# Side-chain swaps in a minibinder against a bacterial translational inhibitor protein

A proline set in a helix was the most distinctive residue of this site on a bacterial translational inhibitor protein. Its ring and two nearby alanines formed a nonpolar patch, with valine, isoleucine and several charged residues close by.

Target sequence: MTKKLFRRFPAALFFLATLAVAAPDDGMASSTAKRAPVFTPSVLPYPFSSAVQVGDILYLSGDIGVDASGRALVPGGIVAETRTMFDRIGATLQRHGLDFDDLFKCTVMLADMSEWPAFNAIYAEYFEAGSYPTRSAMGVAGLALGARVEMECVAWNPQ

Starting binder sequence: MAPPDVSTARLLDMQVYYDSDGNDNVVVILKIKDEDGERYRVTVIFRLIDGEWKIIDDSYREI

Computed backbone of the complex, before any changes:
């Protein structure tokens, strides 16, 4: 239902149509070992990137269930925070032309492991069976803003 | 989604959990078909409020 709105859209074809630029590149003057990371800043002026591209892999920062201001948790506890957190991760993926099917590893941190059943039921809504990311999940002493959940993922984004 | 065919419902999982506010909750996961035969995974979360189980969240996705 609403989750289908965040699925990856097909790659745009329009940028390939234009160009027979005559400037020959002398081939790959540099090996793949020289590809520098590409940093995508956080939407807010926080001291971390929202994502960093390294080679063919996009590393996403951990996210939590904050509102549009980025300064307050959404009300509703673990259920609302988990759904909002996923919406935020989905928005980051979409800005990179990706969707949840591109995630291959996630790390989940819960402030209270008794809330695991609610988290896990919602988590399963965002992935197809047969392509779940690898996952670690753990209880932690606390999360920023008193969040109930934080999740950090890694995406396949071939260049 | 076409109207769900409740005769096809199957329980996939059901777990009790207690949230940080001390509420009793139950998360229920069902598999169901609609009248056109399309299959769905349905999540329903119930909370005990004033002695009654109330739905506080629900969602479905095609499978």
């Amino acid at each position: 239902m609403t989750k289908k709105l965040f699925r990856r859209f097909p790659a745009a074809l329009f940028f390939l149509a234009t160009l027979a630029v005559a400037a020959p590149d002398d081939g790959m003057a540099s090996s793949t070992a020289k590809r520098a990371p590409v940093f995508t800043p956080s939407v807010l002026p926080y001291p971390f990137s929202s994502a960093v591209q390294v080679g063919d892999i996009l590393y996403l920062s951990g996210d939590i269930g904050v509102d549009a201001s980025g300064r307050a948790l959404v009300p509703g506890g673990i259920v609302a925070e988990t759904r909002t957190m996923f919406d935020r991760i989905g928005a980051t993926l979409q800005r990179h032309g990706l969707d949840f099917d591109d995630l291959f590893k996630c790390t989940v941190m819960l402030a209270d492991m008794s809330e695991w059943p609610a988290f896990n039921a919602i988590y399963a809504e965002y992935f197809e069976a047969g392509s779940y990311p690898t996952r670690s999940a753990m209880g932690v002493a606390g999360l920023a803003l008193g969040a109930r959940v934080e999740m950090e993922c890694v995406a396949w984004n071939p260049q | 989604m076409a109207p769900p065919d409740v005769s096809t419902a199957r329980l996939l999982d059901m777990q009790v959990y207690y949230d940080s506010d001390g509420n009793d909750n139950v998360v229920v996961i069902l598999k169901i078909k609609d009248e056109d035969g399309e299959r769905y995974r349905v999540t329903v979360i119930f909370r005990l409020i004033d002695g009654e189980w109330k739905i506080i969240d629900d969602s479905y996705r095609e499978i």

The 63-residue binder presented four strands to the site. Strands 1 and 2 covered the target's Pro117, Ala118 and Ala121, while strands 3 and 4 reached its Val79, Arg83, Glu125 and Glu128. Every effect described here rested on a prediction model's rating of the interface, so structures and outcomes alike were computed, not measured. Each round began from the current lead, initially the starting design.

## Round 1: D57G

The swap D57G, on strand 4, was disfavored by the calculation. The binder's Asp57 had rested against the target's Val79 and formed a salt bridge with its Arg83. Glycine could supply neither contact and tends to loosen strands, which may explain why the variant had no reliable placement on the target.

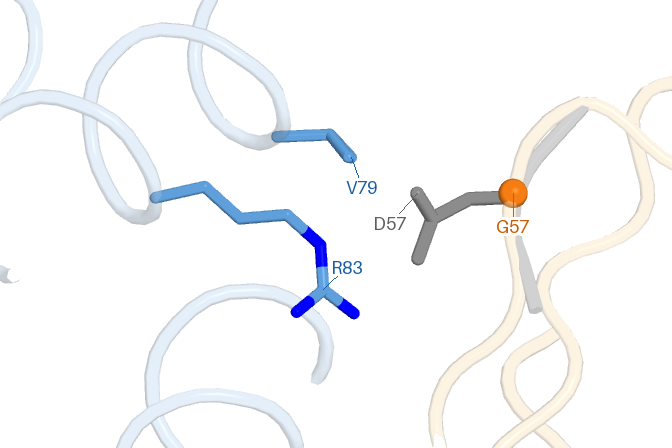
D57G is overlaid on the earlier pose near target Val79 and Arg83, with the old side chain gray, the new residue orange and target residues blue. The close-ups each come from a single predicted structure, whose polar contacts are dashed; a bond that most other predictions lack is treated as absent in the text.

## Round 2: S59K

The calculation also disfavored S59K. On strand 4, the binder's Ser59 had hydrogen-bonded to both Arg83 and Glu125 of the target. The variant's pose was uncertain, but lysine was probably too long for that position and would have brought positive charge close to the arginine.

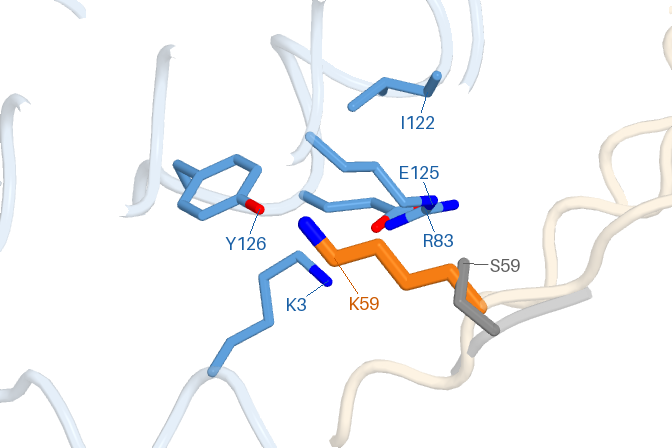
S59K is overlaid on the earlier pose near target Arg83, Ile122 and Glu125.

## Round 3: Y17M

Y17M, on strand 1, was disfavored. The binder's Tyr17 had lain against the target's Pro117 and Ala118, and no dependable complex emerged with methionine. Aromatic rings pack well on proline, and a flexible chain plausibly covered this patch less effectively.

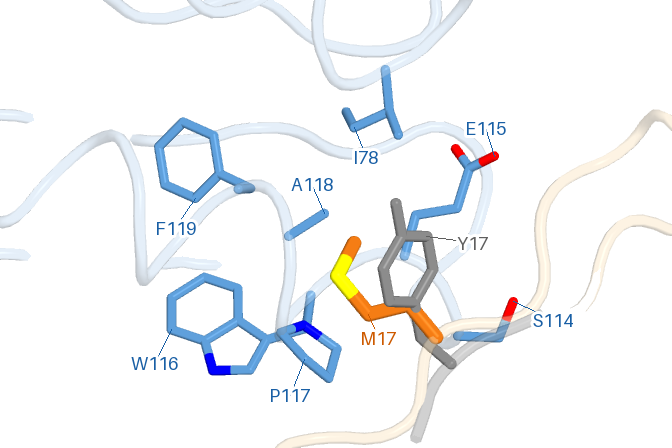
Y17M is superimposed on the earlier pose beside target Pro117 and Ala118.

## Round 4: Y60R

Y60R was disfavored relative to the current lead. The binder's Tyr60, on strand 4, had made no consistent contact with the target, yet the arginine variant could not be placed with confidence. The contacts did not explain this result.

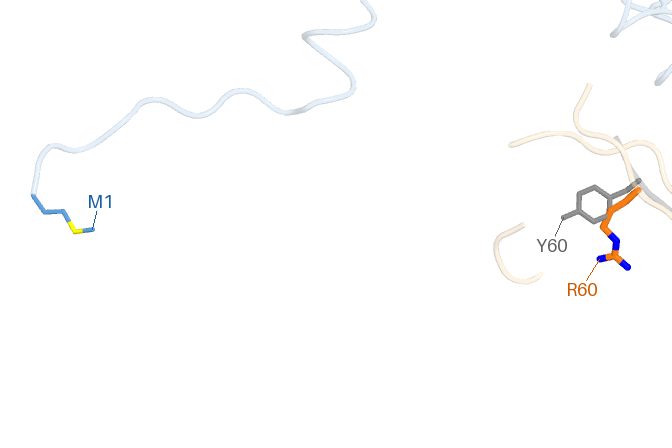
Y60R is shown with target Met1.

## Round 5: D57F

The calculation disfavored D57F and left its binding geometry unresolved. Phenylalanine could in principle have met the target's Val79 as aspartate had, but it could not form the salt bridge to target Arg83. Together with the glycine result, this suggested that the charge mattered.

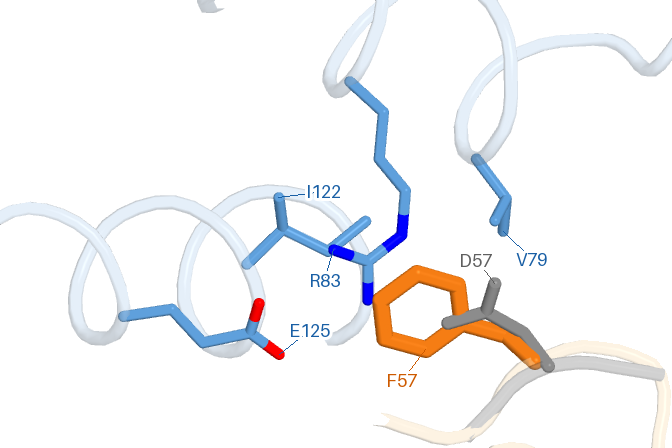
D57F is overlaid on the earlier pose near target Val79 and Arg83.

## Round 6: Q15Y

Q15Y, on strand 1, came out disfavored. The binder's Gln15 had leaned on the target's Pro117, whereas the variant found no convincing pose. A bulky, rigid ring may have fitted this side of the proline poorly.

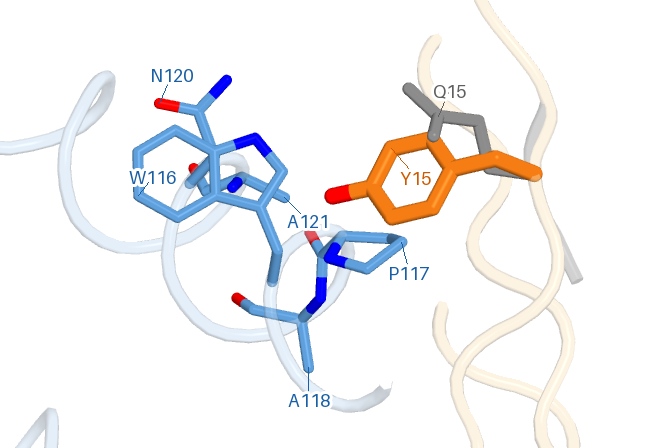
Q15Y is laid onto the earlier pose beside target Trp116, Pro117 and Asn120.

## Round 7: R41E

The charge reversal R41E was disfavored. From strand 3, the binder's Arg41 had donated a hydrogen bond to the backbone of target Ala121. Glutamate could not do this and may have been repelled by target Glu125, although the variant's placement was too uncertain to tell.

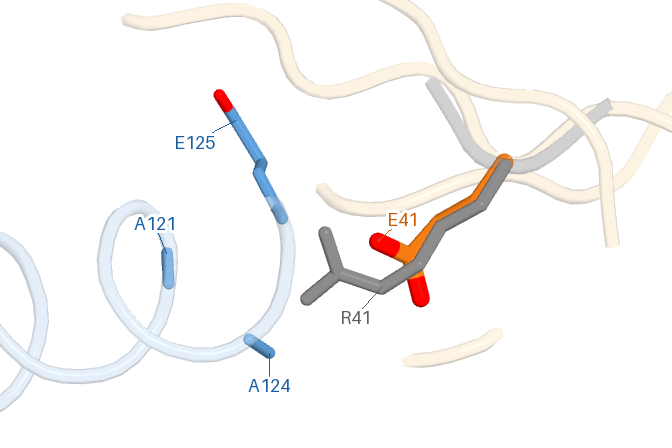
R41E is overlaid on the earlier pose with target Ala121, Ala124 and Glu125.

## Round 8: I45Y

I45Y, on strand 3, was disfavored by the calculation. The binder's Ile45 had made a nonpolar contact with the target's Val79, and the tyrosine variant gave no trustworthy pose. One possible cost was burying a hydroxyl without a hydrogen-bond partner.

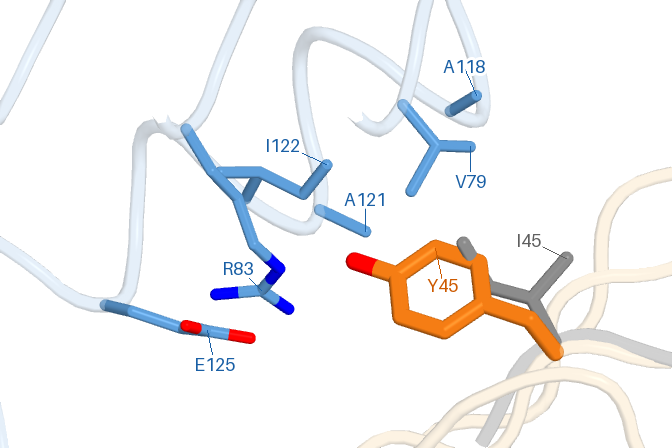
I45Y is superimposed on the earlier pose near target Val79, Ala118 and Ile122.

## Round 9: D57S and R61K

Made together on strand 4, D57S and R61K were disfavored. The binder's Asp57 had paired with target Arg83, and its Arg61 had engaged target Glu125, Phe127 and Glu128. The variant could not be positioned reliably. Losing the aspartate was a plausible cause, given rounds 1 and 5, but this round did not separate the swaps.

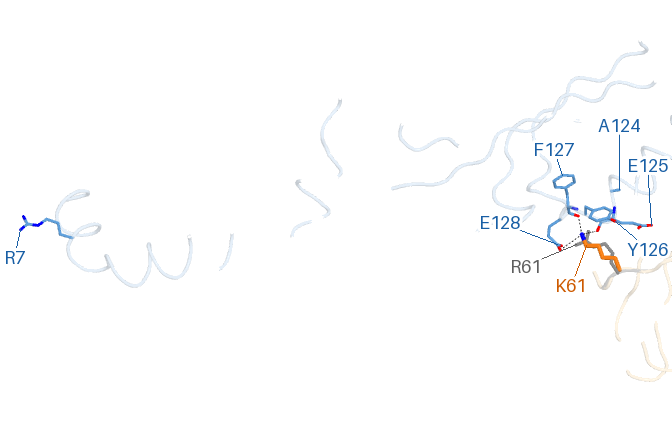
R61K is shown near target Glu125, Phe127 and Glu128.

## Round 10: Y18K and R61K

Made together, Y18K and R61K were strongly favored, and both entered the current lead. On strand 1, the binder's Lys18 kept the backbone hydrogen bond that tyrosine had made to target Ser114. Its Lys61, like the arginine, lay against target Glu125, hydrogen-bonded to the backbone of Glu125 and Phe127, and formed a salt bridge with Glu128.

The pose shifted, however, and the binder's loop residue Ser20 gained a hydrogen bond and packing with target Arg148. That added contact may have contributed, though neither swap could be credited from this round alone.

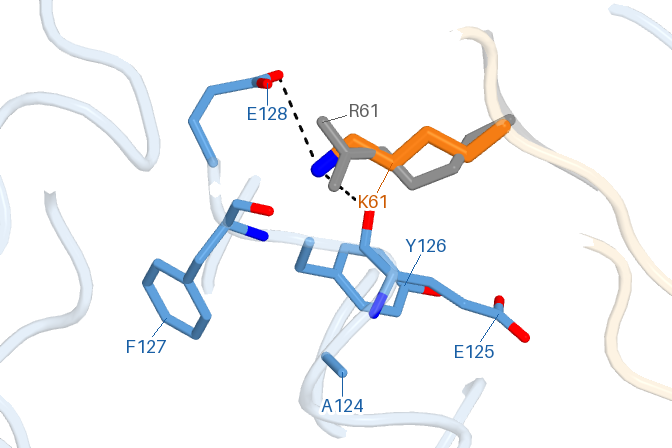
R61K is shown near target Glu125, Phe127 and Glu128, with the old binder laid onto the new pose.

## Round 11: T43Y

The calculation disfavored T43Y, on strand 3. The binder's Thr43 had hydrogen-bonded to target Glu125. Tyrosine instead lay against the target's Ala121 and Ile122, and the neighboring binder residue Ile45 lost touch with target Val79. The new packing apparently did not repay those losses.

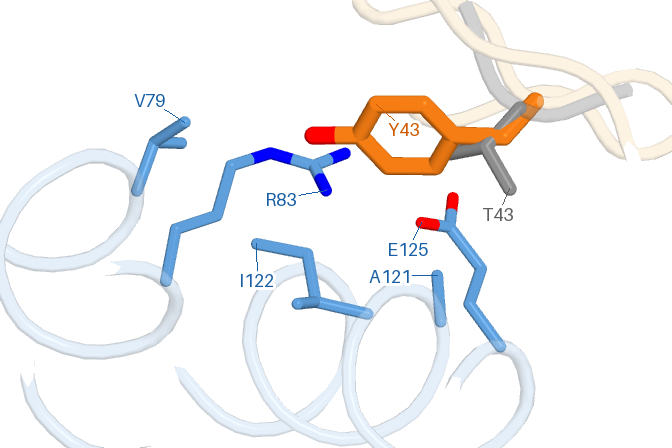
T43Y is shown among target Val79, Ala121, Ile122 and Glu125.

## Round 12: V16P

V16P, on strand 1, was favored and joined the current lead. Valine and proline both only grazed the target's Pro117, so the contacts offered no explanation. Proline restricts the backbone and may have steadied a useful local shape between the binder's Gln15 and Tyr17.

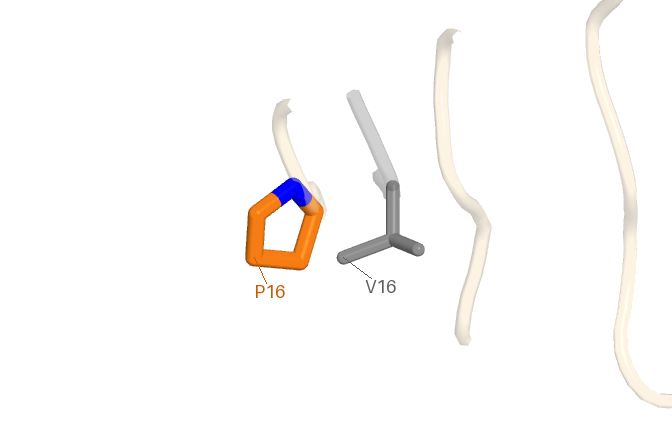
V16P is shown with no target residue close enough to be drawn.

## Round 13: Q15I and Y17N

The pair Q15I and Y17N was strongly disfavored. Both original strand 1 residues had touched the target's Pro117, with the tyrosine also covering its Ala118, and the variant lacked a credible pose. Trading a broad ring for a small polar amide probably uncovered the patch, but isoleucine may have shared the blame.

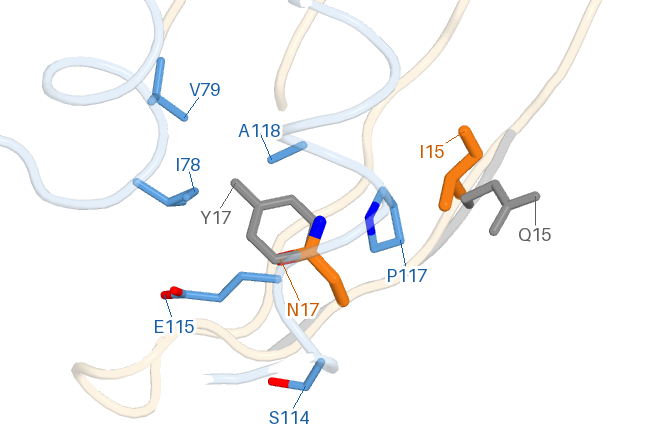
Q15I and Y17N are overlaid on the earlier pose near target Pro117 and Ala118.

## Round 14: V27I and E62K

V27I with E62K was disfavored. On strand 2, the binder's Ile27 kept valine's contacts with target Pro117 and Ala118 and added Ala121. On strand 4, its Glu62 had brushed target Phe6, while lysine made no lasting contact.

Elsewhere, the binder's Ser20 gained a hydrogen bond to target Glu115 but stopped packing against Arg148, and the binder's Ser59 lost its bond to target Arg83. These losses may have outweighed the gains, but could not be assigned to either swap.

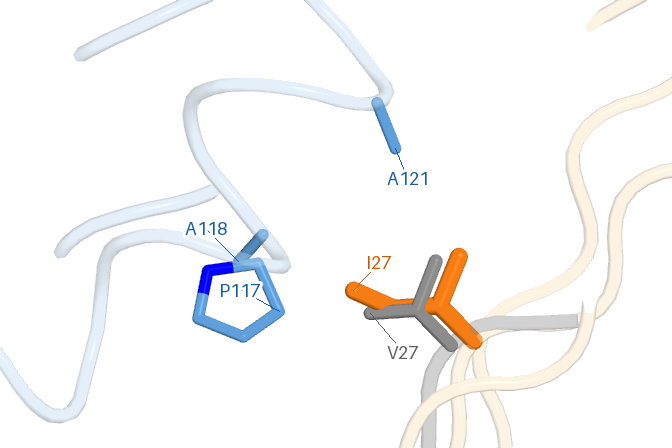
V27I is shown with target Pro117, Ala118 and Ala121.

## Round 15: K18Y

The reversal K18Y was neither favored nor disfavored, so the current lead kept lysine. The backbone hydrogen bond to target Ser114 survived, as expected of a contact that needs no particular side chain, though the binder's Ser59 lost its bond to target Arg83. This pointed to R61K as the likelier source of the gain in round 10, with the caveat that V16P had since been added.

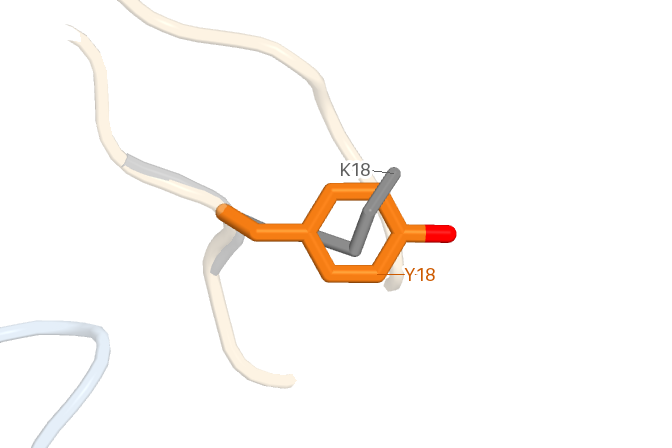
K18Y is shown with no target residue near enough to appear.

## Round 16: I45F

The calculation favored I45F, which was carried into the current lead. Where isoleucine had reached only the target's Val79, phenylalanine also met its Ala118 and Ile122, while the binder's Val27 gave up contact with that alanine. The ring appeared to fill the nonpolar space more completely. Tyrosine's poorer showing in round 8 may have reflected its hydroxyl, although that swap was made in an earlier design.

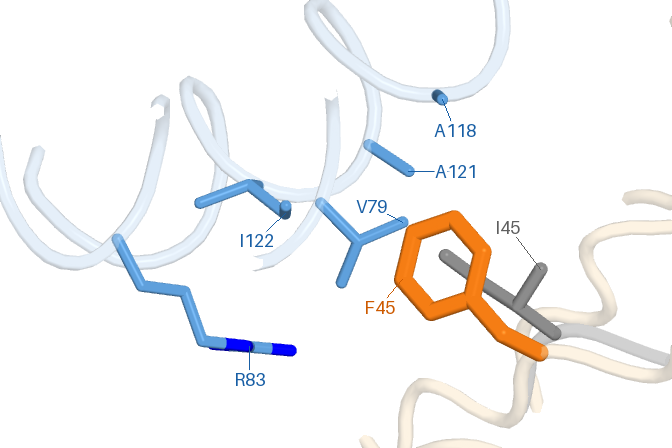
I45F is shown among target Val79, Ala118 and Ile122.

## Round 17: D57L

D57L was disfavored. Although similar to aspartate in shape, leucine only skimmed the target's Val79 and Arg83, and the salt bridge was gone. Every replacement tried here had removed the negative charge, supporting the inference that the target's arginine needed an acidic partner.

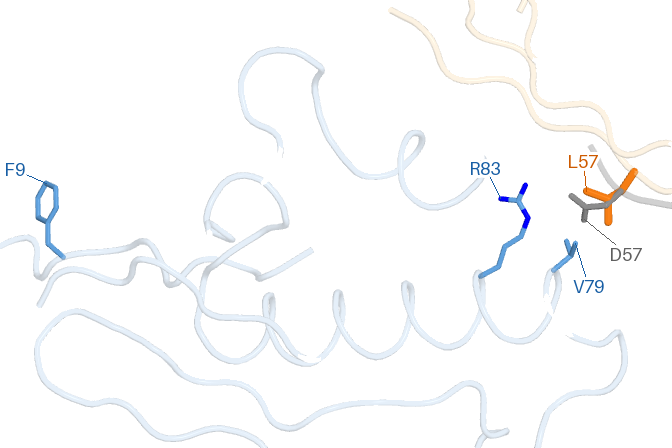
D57L is shown with target Phe9, Val79 and Arg83.

## Round 18: Q15M

The calculation was indifferent to Q15M, and glutamine stayed. Methionine rested on the target's Pro117 just as glutamine had. A flexible, unbranched chain seemed sufficient at this strand 1 position, with or without an amide.

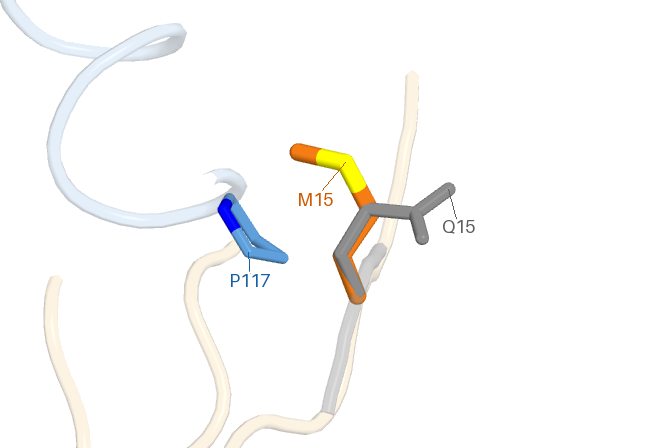
Q15M is shown beside target Pro117.

## Round 19: I63V

I63V was neutral in the calculation and was not kept. Neither side chain at the binder's C-terminus held a persistent contact with the target, consistent with the lack of effect.

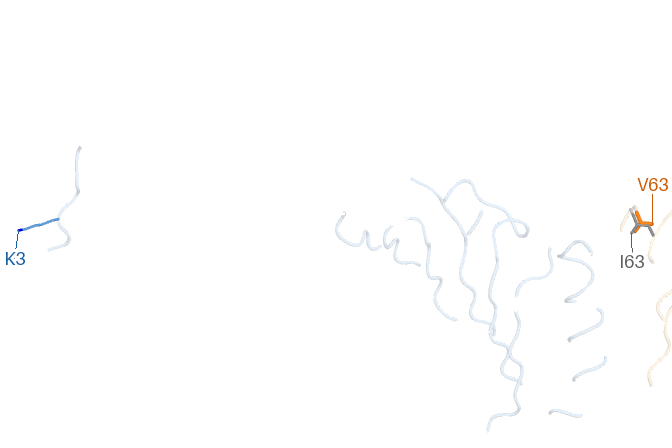
I63V is shown with target Lys3.

## The final design and the target's preferences

The best design overall was the lead from round 16, carrying V16P, Y18K, I45F and R61K. The calculation strongly favored it over the start and predicted its interface with confidence.

Final binder sequence: MAPPDVSTARLLDMQPYKDSDGNDNVVVILKIKDEDGERYRVTVFFRLIDGEWKIIDDSYKEI

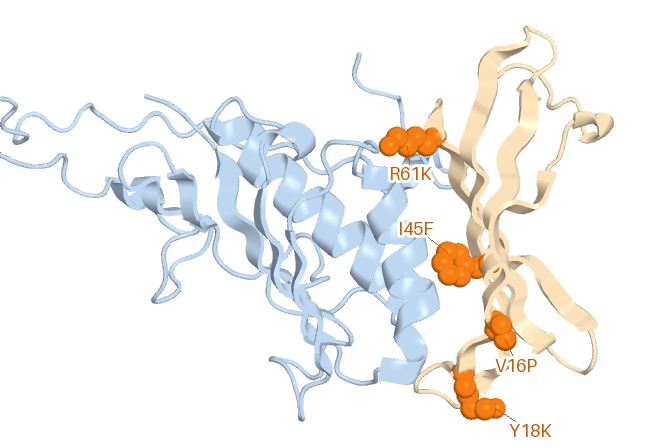
The whole final complex is shown with the target pale blue, the binder pale orange and the side chains that differ from the start as orange spheres.

The predictions favored close coverage of the target's nonpolar patch. The binder's Tyr17 supplied a ring over target Pro117 and Ala118, and its Phe45 supplied another across target Val79, Ala118 and Ile122. The binder's Val27 and Ile29 added aliphatic packing at target Ala121, while binder position 15 accepted either glutamine or methionine.

Around that patch, they favored well-matched polar groups on the binder: aspartate at 57 for target Arg83, small hydroxyl side chains at 43 and 59 for target Glu125, and a positive residue at 61, probably best as lysine, for target Glu128. At the other edge, the binder's Ser20 engaged target Glu115 and Arg148, and binder position 18 bonded through its backbone and took lysine or tyrosine. Proline was preferred at binder position 16 despite little direct contact.

The predictions argued against removing the binder's charge at 57 or its ring at 17, and against placing tyrosine at 15, 43 or 45 or lysine at 59. They also disfavored glutamate at 41 and arginine at 60 in the starting design, so those positions deserved caution even though neither held a steady target contact in the final complex.